The target is a DUF732 domain-containing protein from Kibdelosporangium phytohabitans.

Target sequence: MLGGGGIANASSQLEATISPATDVIQQDDGQLDPRIEKILNHNETVAAHVAYKAGEASACDFLKKKYGTLAKAACKKLYEAAAVLKDAPAKNQCLRGSSTSHEPYVKFQYVQCK

Starting antibody Fv, numbered sequentially along each chain: VH: QVQLVQSGAEVKKPGSSVKVSCKASGYDLTDDFFHWVRQAPGQGLEWMGWIYFELGYTQYNEKFKGRVTITADKSTSTAYMELSSLRSEDTAVYYCARRRGEEIYWGQGTTVTVSS VL: DIQMTQSPSSLSASVGDRVTITCKASQNIDDYLAWYQQKPGKAPKSLISSASNLQSGVPSRFSGSGSGTDFTLTISSLQPEDFATYFCQQYYTSPRTFGQGTKVEIK

Predicted complex (target, then binder):
């Protein structure tokens, strides 16, 4: 129970399947597909930190909800990839998730908020 | 070394409120979650919610529908659980539990009896 | 809410016996399952997290297994100090929920 917290899979989790496929075909005008990179705002980044500290299940649920197809890997791998969240973000830091070519196909880092 | 000391037993009337305290020894609570769990006589355990002590974020069991409030006081290293609109079925032992990473420490429990 | 069903509700065993307690979740919870030991008048004690990860200081005679919906706690050689009620608990989704407990009595 207390070994991990938060919501890993709740019935209230919305299906955000309206969006099209995540391939680069949607970027034929040269724009990067936003599903290749996403930066959370600061408040969302603090929430990500708290979810990470609450445990693997909580972190996984949060990351899958916020990053969608970027966060498609198994929960244990996502949790390992999100280790930056062990530390609280500084006031001007925001969480960037970006596509990689190797498992878990996403990396997470703090960047300066816009 | 970590110890959690909870406030003493309480006898309450239906419709009133109770606020149970959980004081942590030591002073570094930056990564700690405080959970509240209750156990009615002869019954199993029921999770009520948690607070992330440093930032005050909480999550509650919807069964209690806003009757439960979990707070933290950094100046006294104390977490609180307040349960309002008490009913006889709220008679239970209330435990706080402190989680830091994989470590879990439990308070001794606080008996709350709700009777007319 | 995810219901956690333990069996048996109680059992009696002799010192040295192998004891097995089962826990069934009403839906998939992956391996987000913990086991607790509780003695009369005491707070619960964490034994196992993530279905099979033994907590620090817990004797190696305790082990856990399972994933999905079916989980097992095993005590390989029951000792007198293992008199207790054992609870499983899921932390896959909110609210966290517990099994109703299995009381182990030594004969």
């Amino acid at each position: 129970m207390l070994g991990g917290g938060g919501i890993a899979n709740a019935s209230s989790q919305l299906e955000a399947t309206i969006s099209p496929a995540t391939d680069v075909i949607q970027q034929d005008d040269g724009q990067l597909d936003p599903r290749i990179e996403k930066i959370l705002n600061h408040n969302e980044t603090v929430a990500a930190h708290v979810a990470y500290k609450a445990g693997e299940a909580s972190a996984c649920d949060f990351l899958k909800k916020k990053y969608g197809t970027l966060a498609k890997a198994a929960c244990k791998k996502l949790y390992e990839a999100a280790a930056v969240l062990k530390d609280a973000p500084a006031k001007n830091q925001c969480l960037r998730g970006s596509s990689t070519s190797h498992e878990p196909y996403v990396k997470f880092q703090y960047v300066q908020c816009k | 070394q970590v110890q959690l000391v909870q406030s003493g037993a309480e006898v309450k009337k239906p419709g009133s409120s109770v606020k149970v305290s959980c004081k942590a020894s030591g002073y570094d609570l930056t990564d700690d979650f405080f959970h509240w769990v209750r156990q009615a006589p002869g019954q199993g355990l029921e999770w009520m919610g948690w607070i992330y002590f440093e930032l005050g974020y909480t999550q509650y069991n919807e069964k209690f529908k806003g009757r439960v409030t979990i707070t933290a006081d950094k100046s006294t290293s104390t977490a609180y659980m307040e349960l309002s609109s008490l009913r006889s079925e709220d008679t239970a032992v209330y435990y706080c539990a402190r989680r830091r990473g994989e470590e879990i420490y439990w308070g001794q429990g606080t008996t709350v009896t709700v009777s007319s | 809410d995810i219901q956690m069903t333990q069996s048996p509700s109680s059992l009696s065993a002799s010192v040295g016996d192998r004891v097995t307690i089962t826990c069934k979740a009403s839906q998939n919870i992956d391996d987000y399952l913990a086991w607790y030991q509780q003695k009369p008048g005491k707070a619960p004690k964490s034994l196992i997290s993530s279905a099979s990860n033994l907590q620090s200081g817990v004797p190696s005679r305790f082990s856990g297994s399972g994933s999905g919906t079916d989980f097992t706690l095993t005590i390989s050689s029951l000792q007198p100090e293992d008199f207790a009620t054992y609870f499983c608990q899921q932390y896959y989704t909110s609210p966290r929920t517990f099994g109703q407990g299995t009381k182990v009595e030594i004969k």

All structures and effects described here come from computational predictions of the interface, not from measurements.

## Trial 1: Heavy 52 and 57

Heavy Y52I and Y57M replace CDR-H2 tyrosines that rest against target V50, with heavy Y52 also reaching target K53 and heavy Y57 reaching target V46. Computed binding goes down, and the starting design remains the reference. The variant cannot be placed reliably, perhaps because aliphatic side chains cover this helical surface less well than rings.

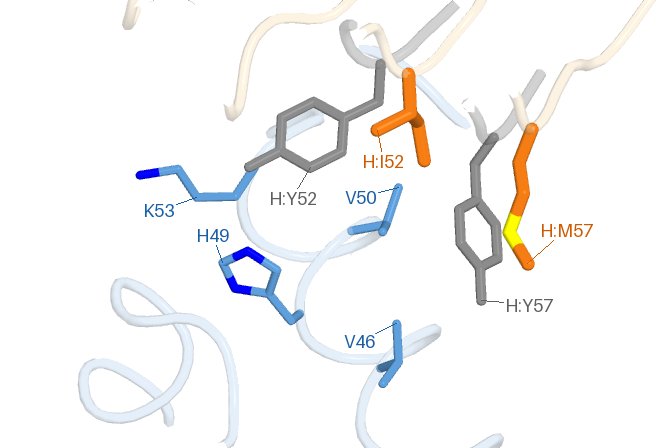
Heavy Y52I and Y57M on the earlier pose near target V46, V50 and K53, with old side chains gray, new ones orange and target residues blue. Throughout, dashed lines are the polar contacts of just the one model drawn; some don't hold up in repeat predictions, and the text doesn't count them.

## Trial 2: Light 92 and 96

Light Y92P changes a CDR-L3 residue with no stable contact, while light R96K shortens one lying against target G5. The pair is predicted to destabilize the complex. The pose becomes uncertain; proline may distort the loop, or lysine may substitute poorly for arginine's flat tip.

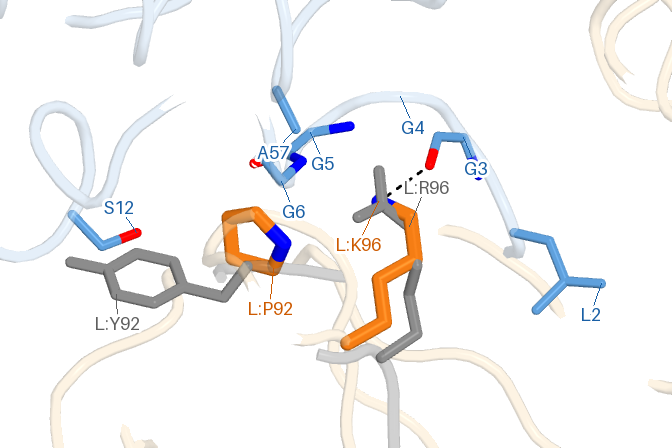
Light Y92P and R96K near target G5 and A57.

## Trial 3: Heavy 33, 52 and 57

Heavy F33W, Y52W and Y57D alter the rings around target V50, where heavy F33 also meets target K53 and A54. Computed binding falls, and no dependable pose emerges. The tryptophans may crowd the helix, and aspartate is a poor partner for valine.

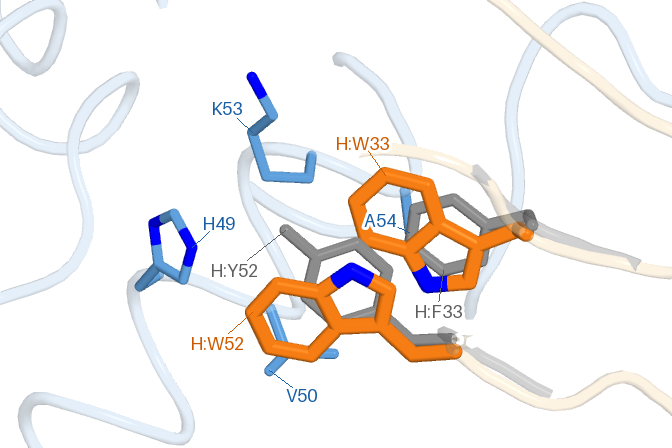
Heavy F33W and Y52W on the earlier pose beside target V50, K53 and A54.

## Trial 4: Heavy 104 and light 94

Heavy I104Y enlarges a CDR-H3 residue that grazes target L2, and light S94L replaces a serine without a lasting contact. Together they are predicted to stabilize the complex greatly, making this the reference.

Heavy Y104 lies against target M1 and L2 and hydrogen-bonds to the backbone of target L2 and G3. Light L94 covers target G5 and G6, while heavy H35 and W50 gain contacts with target G3 and G4, respectively. Glycines leave backbone exposed, so larger side chains may help hold this tail, though neither replacement is tested alone.

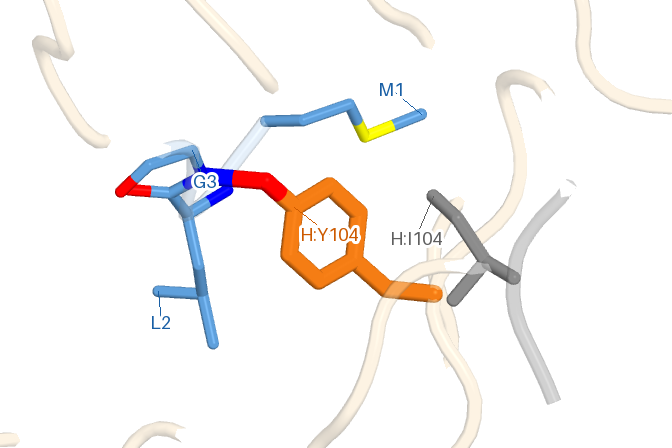
Heavy I104Y beside target M1, L2 and G3.

## Trial 5: Heavy 99, light 53 and 92

Heavy R99Q replaces an arginine hydrogen-bonded to the backbone of target K53 and A54. It comes with light N53T, at a position without stable contact, and light Y92F, which skims target A57 and D61. Computed binding goes down.

Heavy Q99 keeps only the bond to target A54, and heavy H35 and W50 release target G3 and G4. These losses may contribute, but need not be the cause.

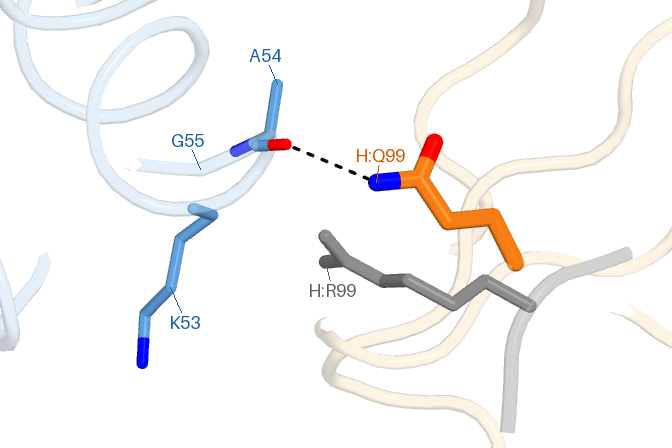
Heavy R99Q near target K53 and A54.

## Trial 6: Heavy 104, light 32 and 92

Heavy Y104A removes the ring on the target's tail. Light Y32K replaces a tyrosine that hydrogen-bonds to target E56 and leans on A57, and light Y92H changes a glancing contact with target A57 and D61. Strong destabilization is predicted, with no trustworthy pose. Lysine could pair with glutamate, but that probably cannot repay the lost aromatic surface.

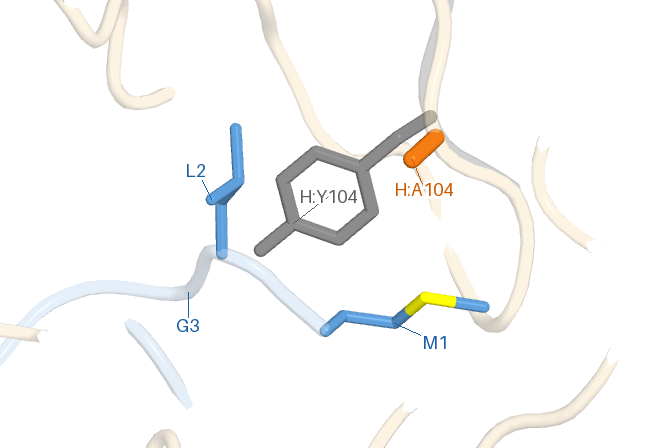
Heavy Y104A on the earlier pose beside target M1, L2 and G3.

## Trial 7: Heavy 28 and light 53

Heavy D28N and light N53T change residues that make no consistent contact. Computed binding is essentially unchanged, so the reference stays. Neither new residue engages the target. Elsewhere, light Y32 gains target C75 and light Y36 bonds to the backbone of target M1, while light R96 loses its bond to target G3.

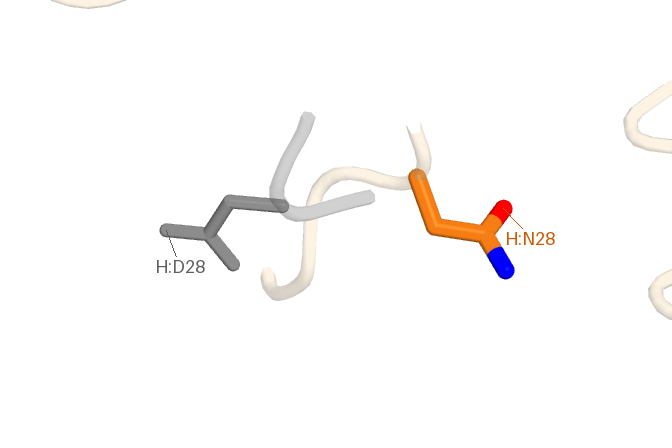
Heavy D28N, with the old binder laid onto the new pose and no target residue close enough to draw.

## Trial 8: Heavy 99 and 104, light 94

Heavy R99Q shortens the residue bonded to target K53 and A54, while heavy Y104V and light L94S shrink those holding the target's tail. Computed binding drops sharply. The pose is unresolved, plausibly because valine and serine cannot cover the tail as tyrosine and leucine do.

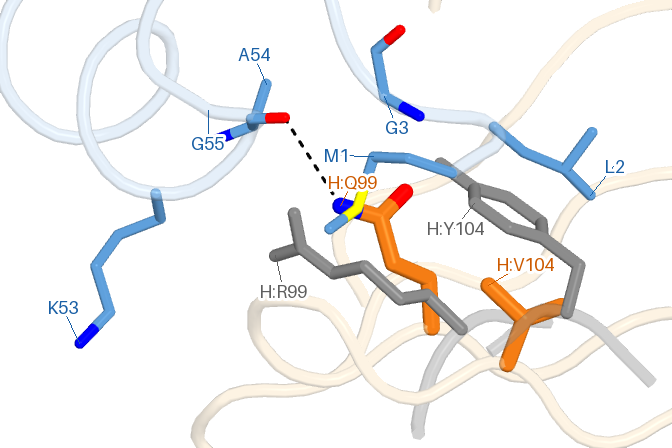
Heavy R99Q and Y104V near target M1, L2, G3, K53 and A54.

## Trial 9: Heavy 33 and 57, light 30

Heavy F33L and Y57I replace rings that together span target V46, A47, V50, K53 and A54. Light D30N neutralizes a residue brushing target C75. The set is predicted to destabilize the complex severely and yields no reliable placement. As in trial 1, hydrophobicity without a ring seems insufficient.

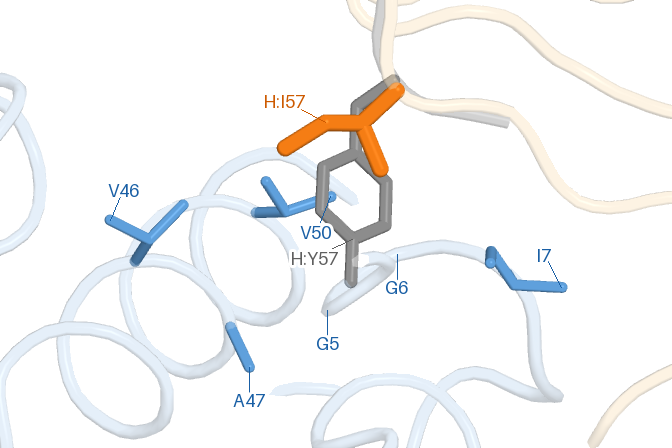
Heavy Y57I near target V46, A47 and V50.

## Trial 10: Heavy 57 and 99, light 32

Heavy Y57G, heavy R99P and light Y32R alter contacts centered on target V50, A54 and E56, respectively. Computed binding goes far down, leaving the pose in doubt. Glycine offers no side chain and proline cannot donate hydrogen bonds, so the effect of the new arginine cannot be separated out.

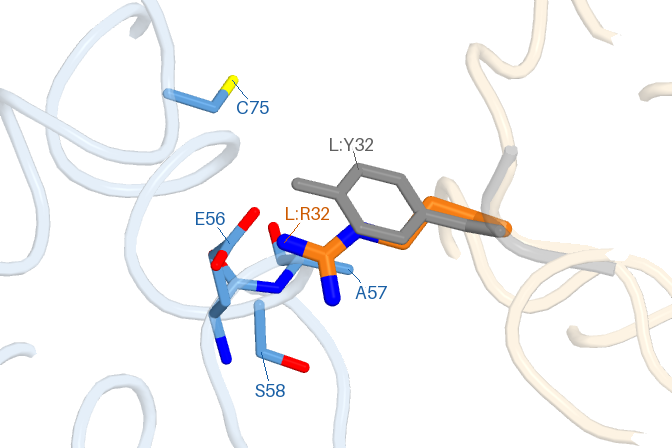
Light Y32R on the earlier pose beside target E56, A57 and C75.

## Trial 11: Heavy 33 and 104

Heavy F33G strips the ring from target V50, K53 and A54, and heavy Y104R puts a charge where tyrosine meets target M1 and L2. A large destabilization is predicted. No credible pose remains, possibly because helix and tail both lose nonpolar partners.

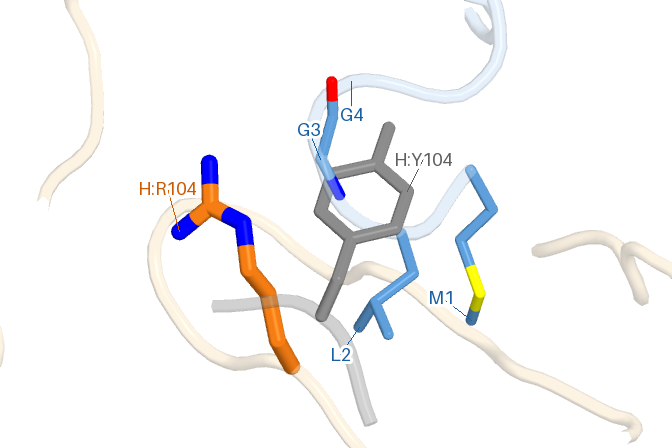
Heavy Y104R near target M1, L2 and G3.

## Trial 12: Heavy 102, light 30 and 91

Heavy E102D and light D30T change marginal contacts with target M1 and C75, respectively. Light Y91S removes a ring touching target M1 and A57. Computed binding falls steeply, and the variant has no settled position. Losing the ring is the likeliest cause, though it is not isolated.

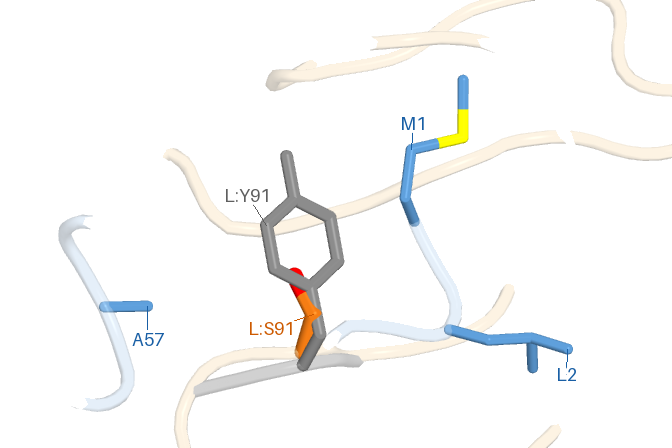
Light Y91S on the earlier pose near target M1, L2 and A57.

## Trial 13: Heavy 99, light 31 and 92

Heavy R99Q and light Y92F again alter the backbone bonds to target K53 and A54 and the faint contact with target A57 and D61. This time they accompany light D31N, at a position with no persistent contact. The combination is predicted to stabilize the complex greatly and becomes the reference.

Light Y32 gains target C75, but the losses of trial 5 recur, so contacts explain little. That trial differs only in having light N53T instead of light D31N. Removing a negative charge may therefore help the light chain approach target E56 and D61.

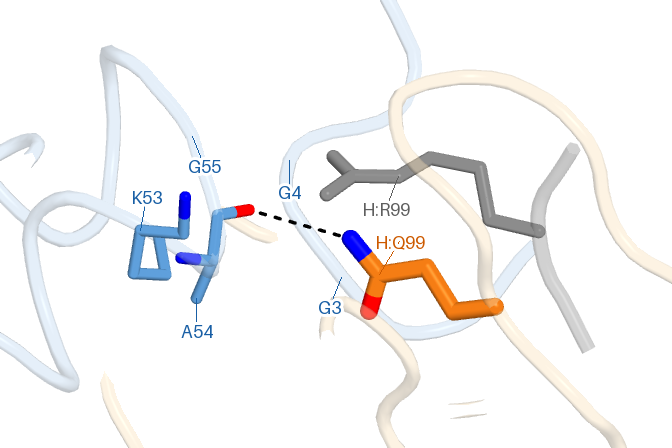
Heavy R99Q near target G3, G4, K53 and A54.

## Trial 14: Heavy 28 and 56, light 30

Heavy D28N and G56N change positions without stable contacts, and light D30V replaces the aspartate grazing target C75. Computed binding goes up, and all three enter the reference.

The pose shifts and light F92 settles against target D61, while light V30 still only skims target C75. Reduced negative charge may help again, but the contacts single out no replacement.

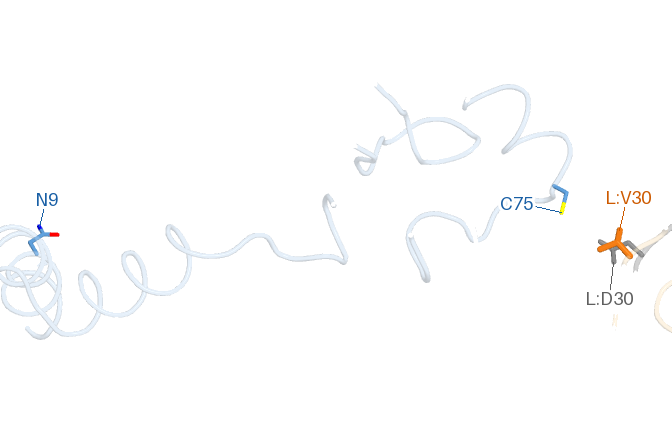
Light D30V near target N9 and C75.

## Trial 15: Heavy 33, 50 and 59

Heavy F33Q replaces the ring on target V50, K53 and A54, and heavy W50M the ring on target A54. Heavy Q59M changes a residue with no regular partner. Predicted stability falls sharply, and the pose is undetermined. Flexible side chains probably fit this small nonpolar patch less snugly.

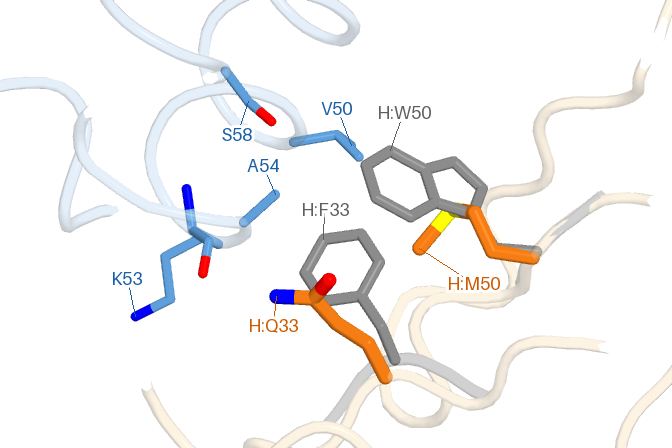
Heavy F33Q and W50M on the earlier pose beside target V50, K53 and A54.

## Trial 16: Heavy 33 and 59

Heavy F33Q and Q59M return with heavy W50 intact, changing the ring over target V50, K53 and A54 and the glutamine that lacks a contact. Computed binding again goes far down, without a dependable pose. Keeping the tryptophan is not enough, which points toward the loss of heavy F33, although heavy Q59M could contribute.

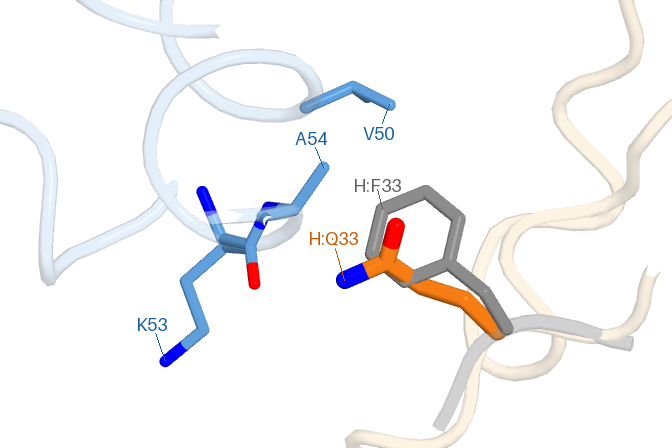
Heavy F33Q on the earlier pose beside target V50, K53 and A54.

## What the predictions favor

The best design comes from trial 14, with computed binding far above the start. It carries heavy D28N, G56N, R99Q and I104Y, and light D30V, D31N, Y92F and S94L.

Final sequence: VH: QVQLVQSGAEVKKPGSSVKVSCKASGYNLTDDFFHWVRQAPGQGLEWMGWIYFELNYTQYNEKFKGRVTITADKSTSTAYMELSSLRSEDTAVYYCARQRGEEYYWGQGTTVTVSS VL: DIQMTQSPSSLSASVGDRVTITCKASQNIVNYLAWYQQKPGKAPKSLISSASNLQSGVPSRFSGSGSGTDFTLTISSLQPEDFATYFCQQYFTLPRTFGQGTKVEIK

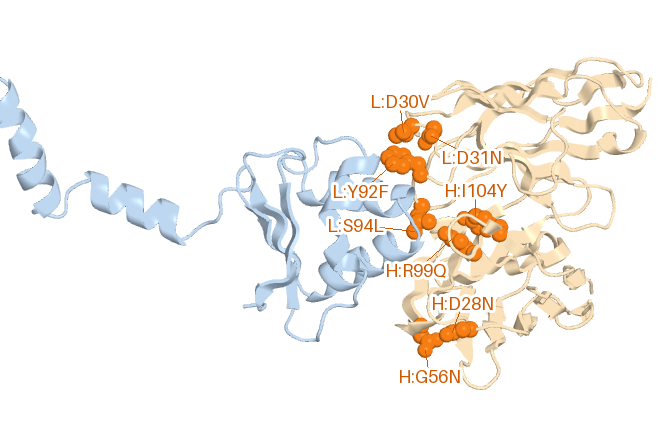
The final complex, with the target pale blue, the binder pale orange and side chains that differ from the start as orange spheres.

The predictions favor aromatic cover for the target's helical surface from V46 to A54, supplied by heavy F33, W50, Y52 and Y57. Heavy D31 forms a salt bridge with target K53, and heavy Q99 hydrogen-bonds to the backbone of target A54.

Light Y32, Y91 and F92 gather around target A57. Hydrogen bonds run from light Y32 to target E56, from light R96 to target S58, and from light T93 to target D61 and K65. Neutral residues at light 30 and 31 appear favorable, though they are only tested in combinations.

Heavy Y104 and light L94 bring a large predicted gain together, but their tail contacts are not among the final model's confident ones. Above all, the predictions argue against trading the rings at heavy 33, 52, 57 and 104 or light 32 and 91 for small, aliphatic or charged side chains: every combination that does so lowers computed binding.